# Reshaping a nanobody against a Nocardia recombinase

The target was a Nocardia protein containing a resolvase/invertase-type recombinase catalytic domain, and the sequence used may cover just one domain. The site combined an exposed strand with neighbouring helices and loops, where hydrophobic side chains lay among several arginines.

Target sequence: MASGELPKGPPRALGYIDRTLPGWPANEQRVIAHAVKLGYSLVRIVFRTAGDIDDPIMRLLDRIGGYNVAAVVVPSVEHLGERLRIVCAACDVEAVEPEVTYARARPTIPSGPDSASRDSQPEVGD

Starting nanobody: QVQLVESGGGLAKPGGSLRLSCVATGTISSIDIMGWYRQAPGKDRELVAEITRDGSTNYADSVKGRFTISRDDAKNAVYLQMSDLKSEDTAVYYCNIDDSTYRGGIEYIDEYWGQGTRVTVSS

Backbone model:
């Protein structure tokens, strides 16, 4: 049930594609189609042209915040590389293939001991 | 295709100055953010400075008051004036730009990186 918030359009998403990875010509359409399938409004697709994995992820994080997106949609998690955890701290990550949702990590307040919880590993990272 | 042409790196003494330049050429739509990043040996690449289309700037704490970023949209260029150089400024400096195009209600951003220019600060 809605919490009485103002009516909103569908949640917004940002696409992220590393052009140096395989599938380059089709990846754009895969990301667009997946966002539509999941009910997102895809507002931006960022293409990375350099293959340097040690890129400055902070620019992506600023865009997530600046556009108040609920998710980043990628052709596969390889496009984010080892930055998956950092991005999941800010929003959901929706991979097209294999189709997987990596839920946004957020603080959990356990109702019992530290090990008791229904949460998944992504939610622990906050 | 867009190419970034960097220049201005080299050897400097502590307290010295260098000016880095980066010019984007090719099929450019509309440059959003331009910036400089650096990577010292054995360290992660880090933001040095960036400047948005409206002229707002952001600097790493380690360079505030010593470095100044500017852009020239007529030339599709971004500059980094480096003053009061220190040995810890030794790194390869990379130019970065975002070129954006709007189509079908979606902003498409191509993120480009330069090859890097080496700055060495030593006595």
């Amino acid at each position: 049930m809605a919490s009485g918030e103002l009516p909103k359009g569908p949640p917004r998403a940002l696409g992220y594609i590393d052009r140096t990875l395989p599938g380059w010509p089709a990846n754009e359409q895969r990301v667009i189609a997946h966002a539509v399938k999941l009910g997102y409004s895809l507002v931006r697709i960022v293409f990375r042209t350099a293959g340097d994995i040690d890129d400055p992820i902070m620019r992506l994080l600023d865009r997530i915040g600046g556009y108040n997106v609920a998710a980043v949609v990628v052709p596969s998690v390889e496009h984010l590389g080892e930055r998956l955890r950092i991005v999941c701290a800010a929003c959901d990550v929706e991979a097209v293939e294999p189709e997987v949702t990596y839920a946004r990590a957020r603080p959990t307040i356990p109702s019992g001991p530290d090990s008791a919880s229904r949460d998944s590993q992504p939610e622990v990272g906050d | 295709q867009v190419q970034l042409v960097e220049s201005g790196g080299g050897l400097a003494k502590p307290g010295g100055s260098l000016r880095l330049s980066c010019v984007a050429t090719g099929t450019i739509s509309s440059i959003d953010i331009m910036g400089w990043y650096r990577q010292a040996p054995g360290k992660d690449r880090e933001l040095v400075a960036e400047i948005t289309r409206d002229g707002s700037t952001n600097y790493a704490d380690s360079v505030k008051g010593r470095f100044t970023i500017s852009r020239d949209d007529a030339k599709n260029a971004v500059y980094l004036q480096m003053s009061d150089l220190k040995s810890e400024d030794t790194a390869v400096y990379y130019c970065n730009i975002d070129d954006s195009t709007y189509r079908g209600g979606i902003e498409y951003i191509d993120e480009y990186w330069g090859q890097g220019t080496r700055v060495t600060v030593s006595s």

All structures and binding outcomes here were computed, and only experiments could confirm them. Residues are numbered sequentially along each chain, not by an antibody scheme.

In the starting model, the binder's third complementarity-determining region (CDR3) ran alongside the target strand, with residues 107, 109 and 111 making backbone hydrogen bonds to target Val43, Ile45 and Phe47. Acidic binder residues paired with target Arg19, Arg44, Arg59 and Arg63. Each trial was built on and compared with the baseline, meaning the best design so far.

## CDR3 along the target strand

Trial 1 combined I106F and Y112V and left predicted binding about the same. Binder Ile106 had rested against target Leu42, Arg44 and Ile45, and the larger phenylalanine also reached Val43. Valine at 112 lost the tyrosine's contact with target Thr49. Elsewhere, binder Tyr37 met target Arg59, while binder Glu107 lost its backbone bond to Val43. Gains and losses may have cancelled, and neither change was kept.

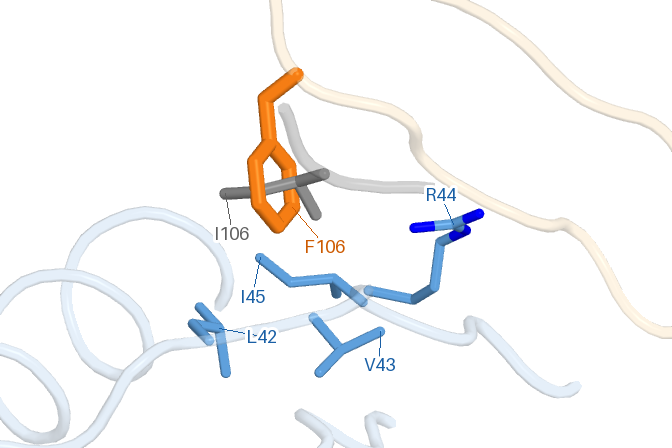
I106F is shown with the old side chain in gray, the new one in orange, and target Leu42, Val43, Arg44 and Ile45 in blue. These views use one predicted model apiece and draw its polar contacts as dashes; the discussion ignores those that don't recur across predictions.

In trial 2, I97K with Y108K gave a poorer predicted binder. Binder Ile97 had no stable target contact, but Tyr108 had hydrogen-bonded to target Glu28 and lain against Ile45 and Phe47. The variant could not be placed reliably. Lysine may have been a poor substitute for a ring on that hydrophobic patch, or the charge at 97 may have disturbed the nanobody itself.

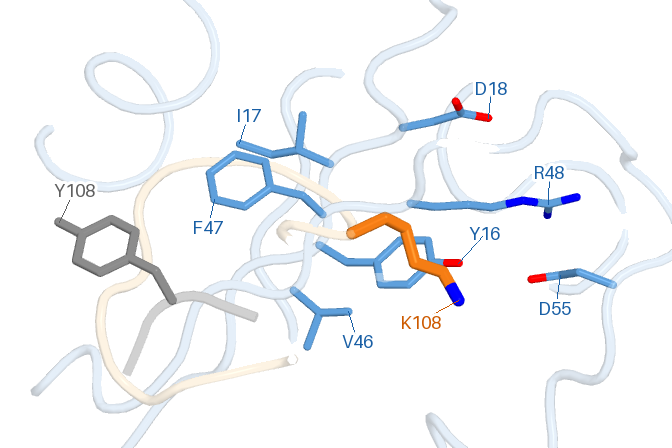
Y108K is overlaid on the baseline pose, near target Tyr16, Asp18, Val46 and Phe47.

Trial 3, I106L with E111D, produced a far poorer predicted binder. Binder Glu111 had bonded through its backbone to target Phe47 and Thr49 and formed a salt bridge with Arg63. Aspartate keeps the charge with less reach, while leucine branches differently from isoleucine. With no dependable model of the complex, neither change could be singled out.

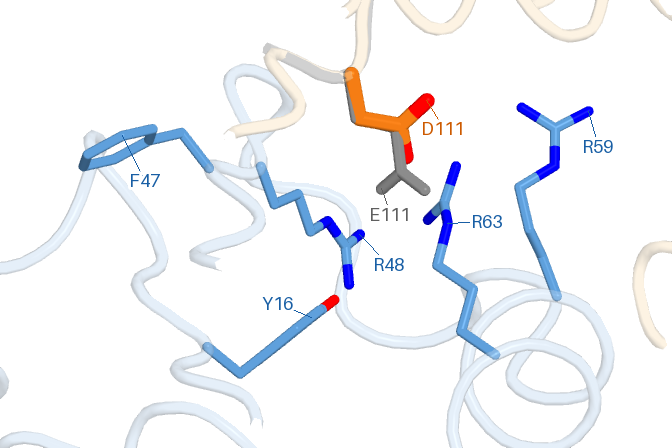
E111D is superimposed on the baseline pose beside target Phe47, Arg59 and Arg63.

Y102W and Y112K, in trial 4, also made a much poorer predicted binder. Binder Tyr102 had no lasting target contact, and Tyr112 had leaned on target Thr49. Lysine might have been unwelcome near an arginine-rich surface, but the variant's placement was uncertain, and the old contacts did not explain so large a loss. The starting design remained the baseline.

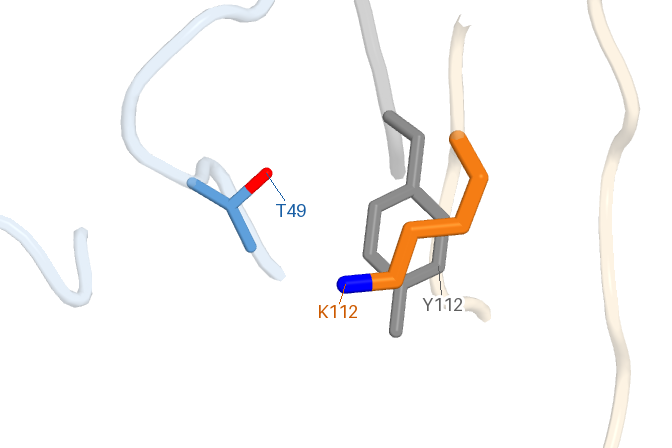
Y112K is shown with target Thr49.

Trial 5 introduced E107M and Y108H, and the result was a better predicted binder. Methionine gave up the salt bridge to target Arg44 and the backbone bond to Val43, but still lay against Arg44 and bonded to the backbone of Ile45. Its flexible, nonpolar chain may suit the hydrocarbon stem of arginine. Histidine preserved the tyrosine's hydrogen bond to target Glu28 and its packing with Ile45 and Phe47. Binder framework residues Tyr37 and Arg45 gained contacts with target Arg59 and Pro56, respectively, while binder Asp110 lost touch with Phe47. Both changes entered the baseline, their separate contributions unknown.

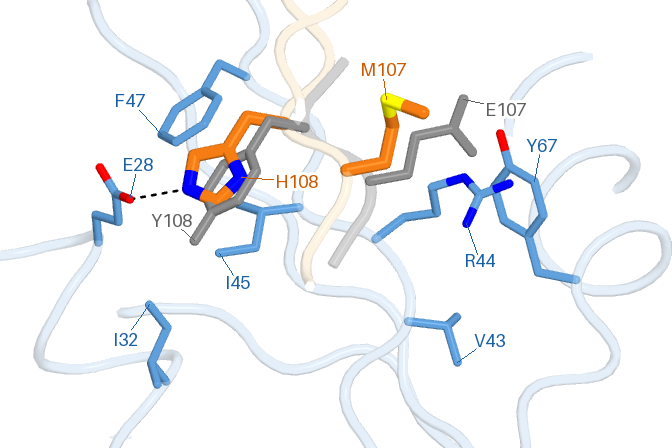
E107M and Y108H appear with target Glu28, Val43, Arg44, Ile45 and Phe47.

## Beside the target's helical arginines

The lone change in trial 6, E111K, yielded a far poorer predicted binder. In the baseline, binder Glu111 had formed salt bridges with target Arg59 and Arg63, although it also sat near Asp55. No reliable pose emerged for the variant. Repulsion between lysine and the two arginines was a plausible cause.

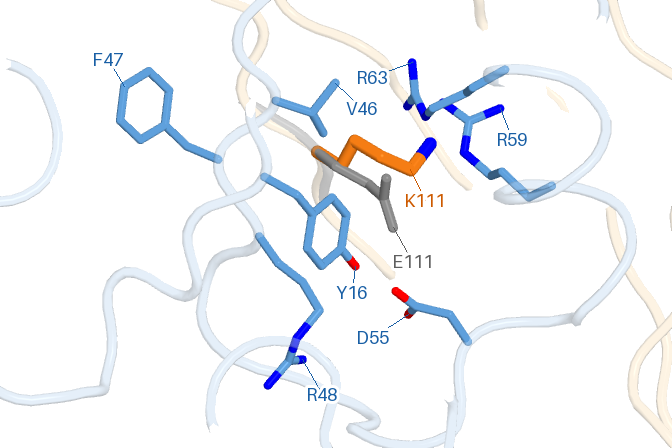
E111K is laid onto the baseline pose among target Asp55, Arg59 and Arg63.

With N96H, trial 7 gave a poorer predicted binder. Binder Asn96, near the start of CDR3, had both touched and hydrogen-bonded to target Arg59. Histidine kept only the packing, and apparently offered too little in exchange for the bond. New contacts from binder Asp110 to target Phe47 and from binder Glu111 to target Val46 did not compensate.

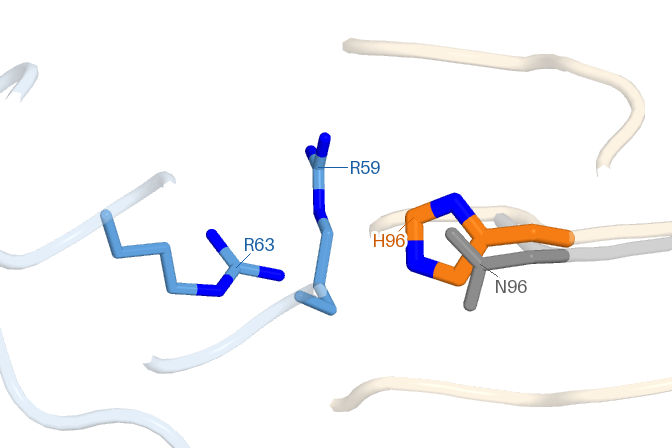
N96H is shown next to target Arg59 and Arg63.

## The flanks of the paired strand

Trial 8 paired H108S with D110T and was a far poorer predicted binder. Serine lacks the ring with which binder His108 had covered target Ile45 and Phe47, and threonine lacks the charge that had linked binder Asp110 to target Arg19. Either loss could have mattered, though the new complex was too uncertain to inspect.

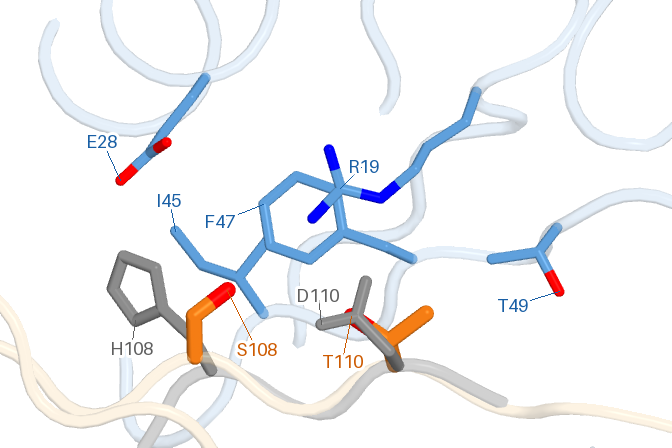
H108S and D110T are overlaid on the baseline pose with target Arg19, Glu28, Ile45 and Phe47.

I106Y and D110Y made trial 9 a much poorer predicted binder as well. The nanobody adopted a different pose, in which its Tyr106 met target Pro25, Ala26 and Gln29, whereas isoleucine had contacted Ile32, Arg44 and Ile45. Binder Tyr110 found no steady partner to replace the salt bridge with target Arg19. One or both bulky rings may have fitted the original arrangement badly.

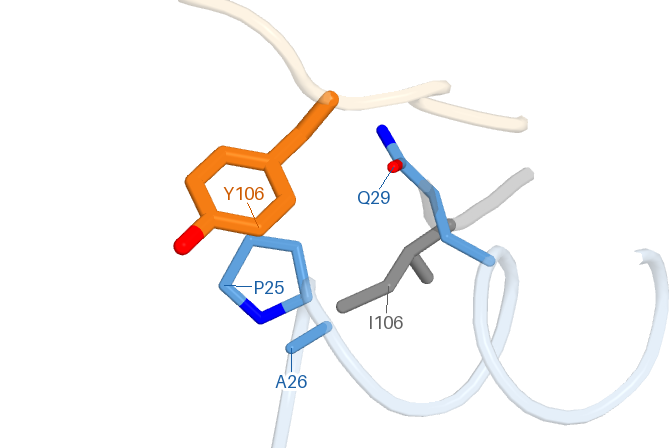
I106Y is shown by target Pro25, Ala26 and Gln29, with the old binder laid onto the new pose.

In trial 10, I106L plus E111Y led to a far poorer predicted binder, with no trustworthy pose. Tyrosine put a large neutral ring where glutamate had paired with target Arg59 and Arg63. Crowding was one possibility, but this variant shared I106L with trial 3, so the leucine also remained suspect.

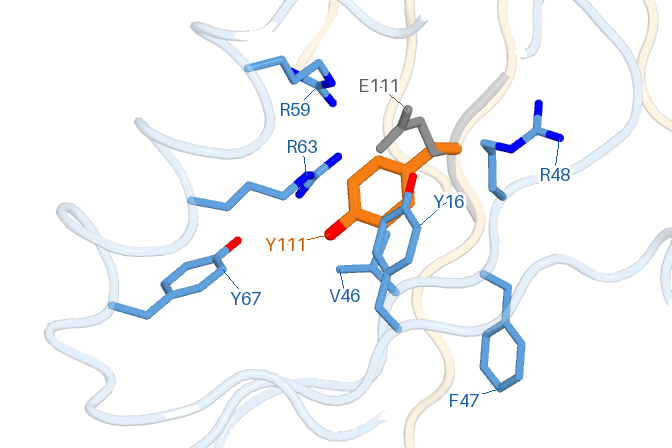
E111Y is superimposed on the baseline pose near target Val46, Phe47, Arg59 and Arg63.

Trial 11, I106V with E111A, came out roughly level with the baseline in predicted binding. Valine retained the isoleucine's contacts and added target Leu42. Alanine lost the salt bridges and only grazed target Phe47, Thr49 and Arg59. Binder Asn96 also lost its hydrogen bond, and Tyr112 its packing. In return, binder Glu50 and Ile33 engaged target Arg63, and binder Asp32 hydrogen-bonded to target Tyr67. Glu111 thus seemed dispensable when other residues compensated. The baseline stayed as it had been since trial 5.

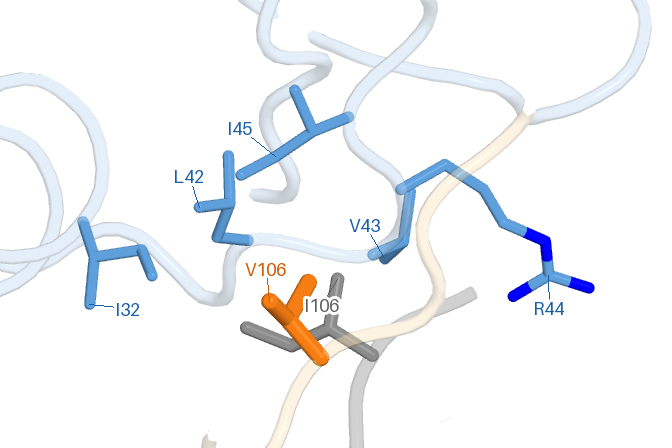
I106V appears against target Ile32, Leu42, Arg44 and Ile45.

## The base of CDR3 and target Arg59

D98S alone, in trial 12, made a far poorer predicted binder. Binder Asp98 had bridged both target Arg59 and Arg63, and the serine variant had no well-defined placement. A neutral hydroxyl probably could not replace a carboxylate shared between two positive charges.

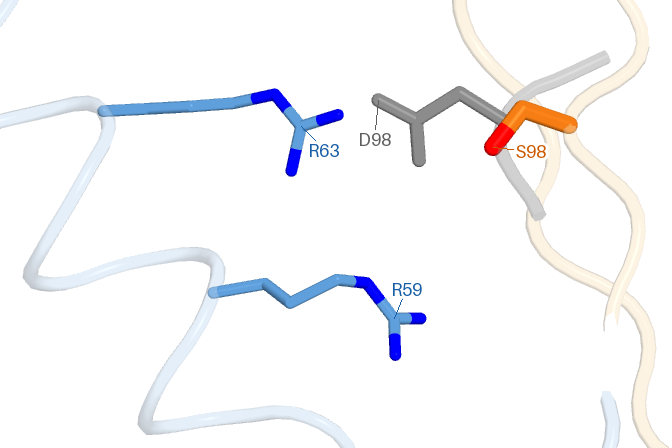
D98S is shown with target Arg59 and Arg63.

Trial 13 made the single change N96F and delivered a better predicted binder. Like histidine earlier, phenylalanine lay against target Arg59 without the asparagine's hydrogen bond. Its larger, nonpolar face may have repaid that loss better, since such rings pack well against arginine. In the binder framework, Arg45 shifted from target Pro56 to Ile53, which binder Trp113 also reached. N96F was carried forward.

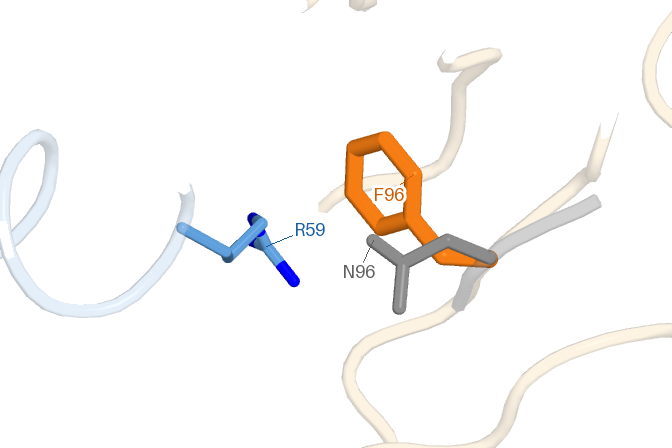
N96F is shown beside target Arg59.

## CDR1 and the patch around target Glu28

Trial 14 combined I33S with H108Y, giving a better predicted binder. In the binder's CDR1, residue 33 only brushed target Arg59 before and after. The restored Tyr108 contacted target Glu28, Ile45 and Phe47 just as histidine had. Binder Met107 gained a backbone bond to target Val43, while binder Glu111 lost its salt bridge to Arg59. The larger ring may have seated the strand better, but the contacts did not reveal which change helped. Both joined the baseline.

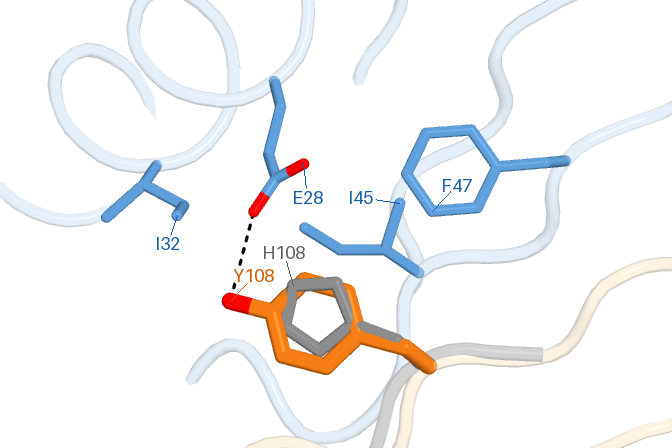
H108Y appears with target Glu28, Ile32, Ile45 and Phe47.

G105Y and Y108P turned trial 15 into a far poorer predicted binder, which could not be positioned with confidence. Binder Gly105 had only skimmed target Leu42 and Val43, but its flexibility may have helped the loop turn. Proline at 108 removed the ring and hydroxyl facing the Glu28 patch, and could also have distorted the paired backbone.

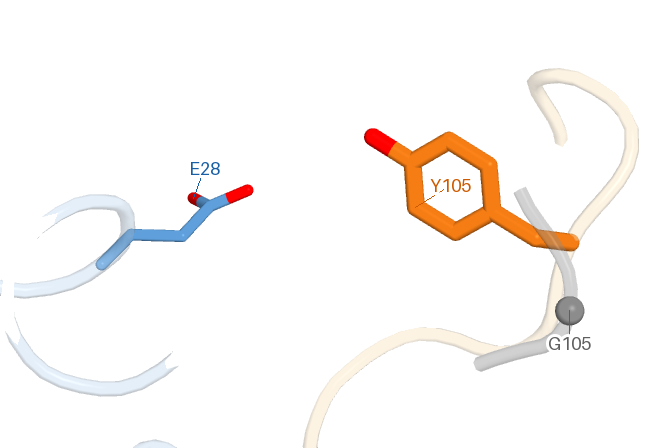
G105Y is laid onto the baseline pose with target Glu28.

## Around target Arg59 and Asp62

In trial 16, F96Y with E111S resulted in a much poorer predicted binder. Tyrosine still touched target Arg59. Serine hydrogen-bonded to that arginine but lost the glutamate's bonds to target Phe47, Thr49 and Arg63. Binder Tyr37 lost its contacts with target Arg59 and Asp62, and binder Glu50 lost its Arg59 salt bridge and sat near the like-charged Asp62. New salt bridges from binder Asp32 to target Arg44 and Arg63 apparently could not offset this disruption, which either change might have caused.

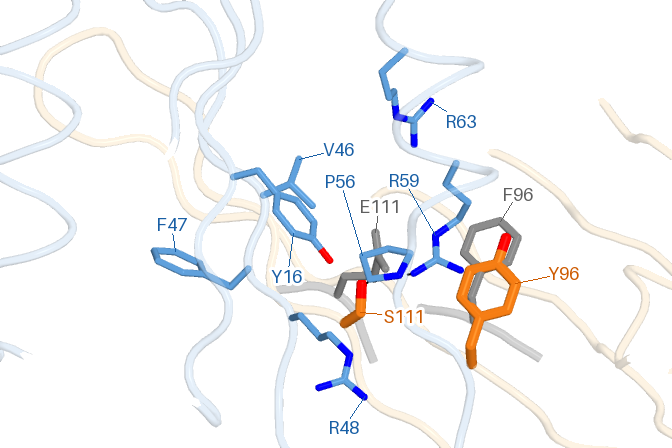
F96Y and E111S are shown among target Phe47, Pro56, Arg59 and Arg63.

## The whole interface

The best design came from trial 14 and was a far better predicted binder than the start, with a confidently modelled interface. It carried I33S, N96F and E107M, with position 108 back at tyrosine.

Final nanobody: QVQLVESGGGLAKPGGSLRLSCVATGTISSIDSMGWYRQAPGKDRELVAEITRDGSTNYADSVKGRFTISRDDAKNAVYLQMSDLKSEDTAVYYCFIDDSTYRGGIMYIDEYWGQGTRVTVSS

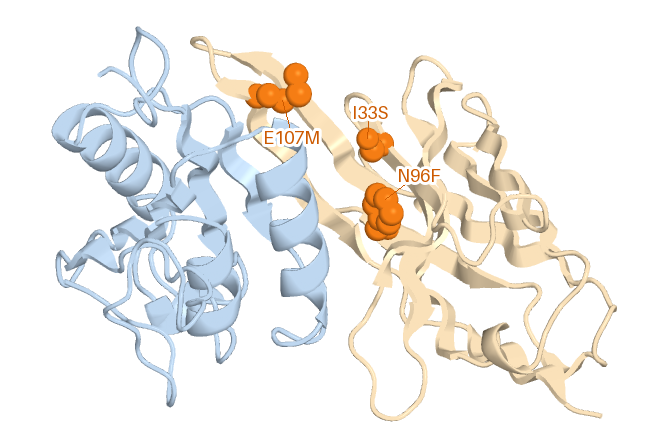
The final complex shows the target in pale blue and the binder in pale orange, with side chains that differ from the start as orange spheres.

Along the target strand, the predictions favored backbone pairing through binder positions 107, 109 and 111. The preferred side chains were hydrophobic at 106, methionine at 107, and a hydrogen-bonding ring at 108 facing target Glu28, Ile45 and Phe47. Binder Ile109 packed there too, though it was never varied. At the target's Arg59 and Arg63, the predictions favored binder Phe96 and an acidic Asp98, supported by Tyr37, Glu50 and Glu111, while binder Asp110 paired with target Arg19.

The clearest things to avoid, judging from single changes, were a positive charge at 111, loss of the acid at 98, and histidine at 96. Paired changes also argued, less directly, against leucine or tyrosine at 106, removing the ring at 108, and replacing Asp110. Overall, the models favored a binder that kept its strand pairing and met the target's arginines with both negative charge and nonpolar surface.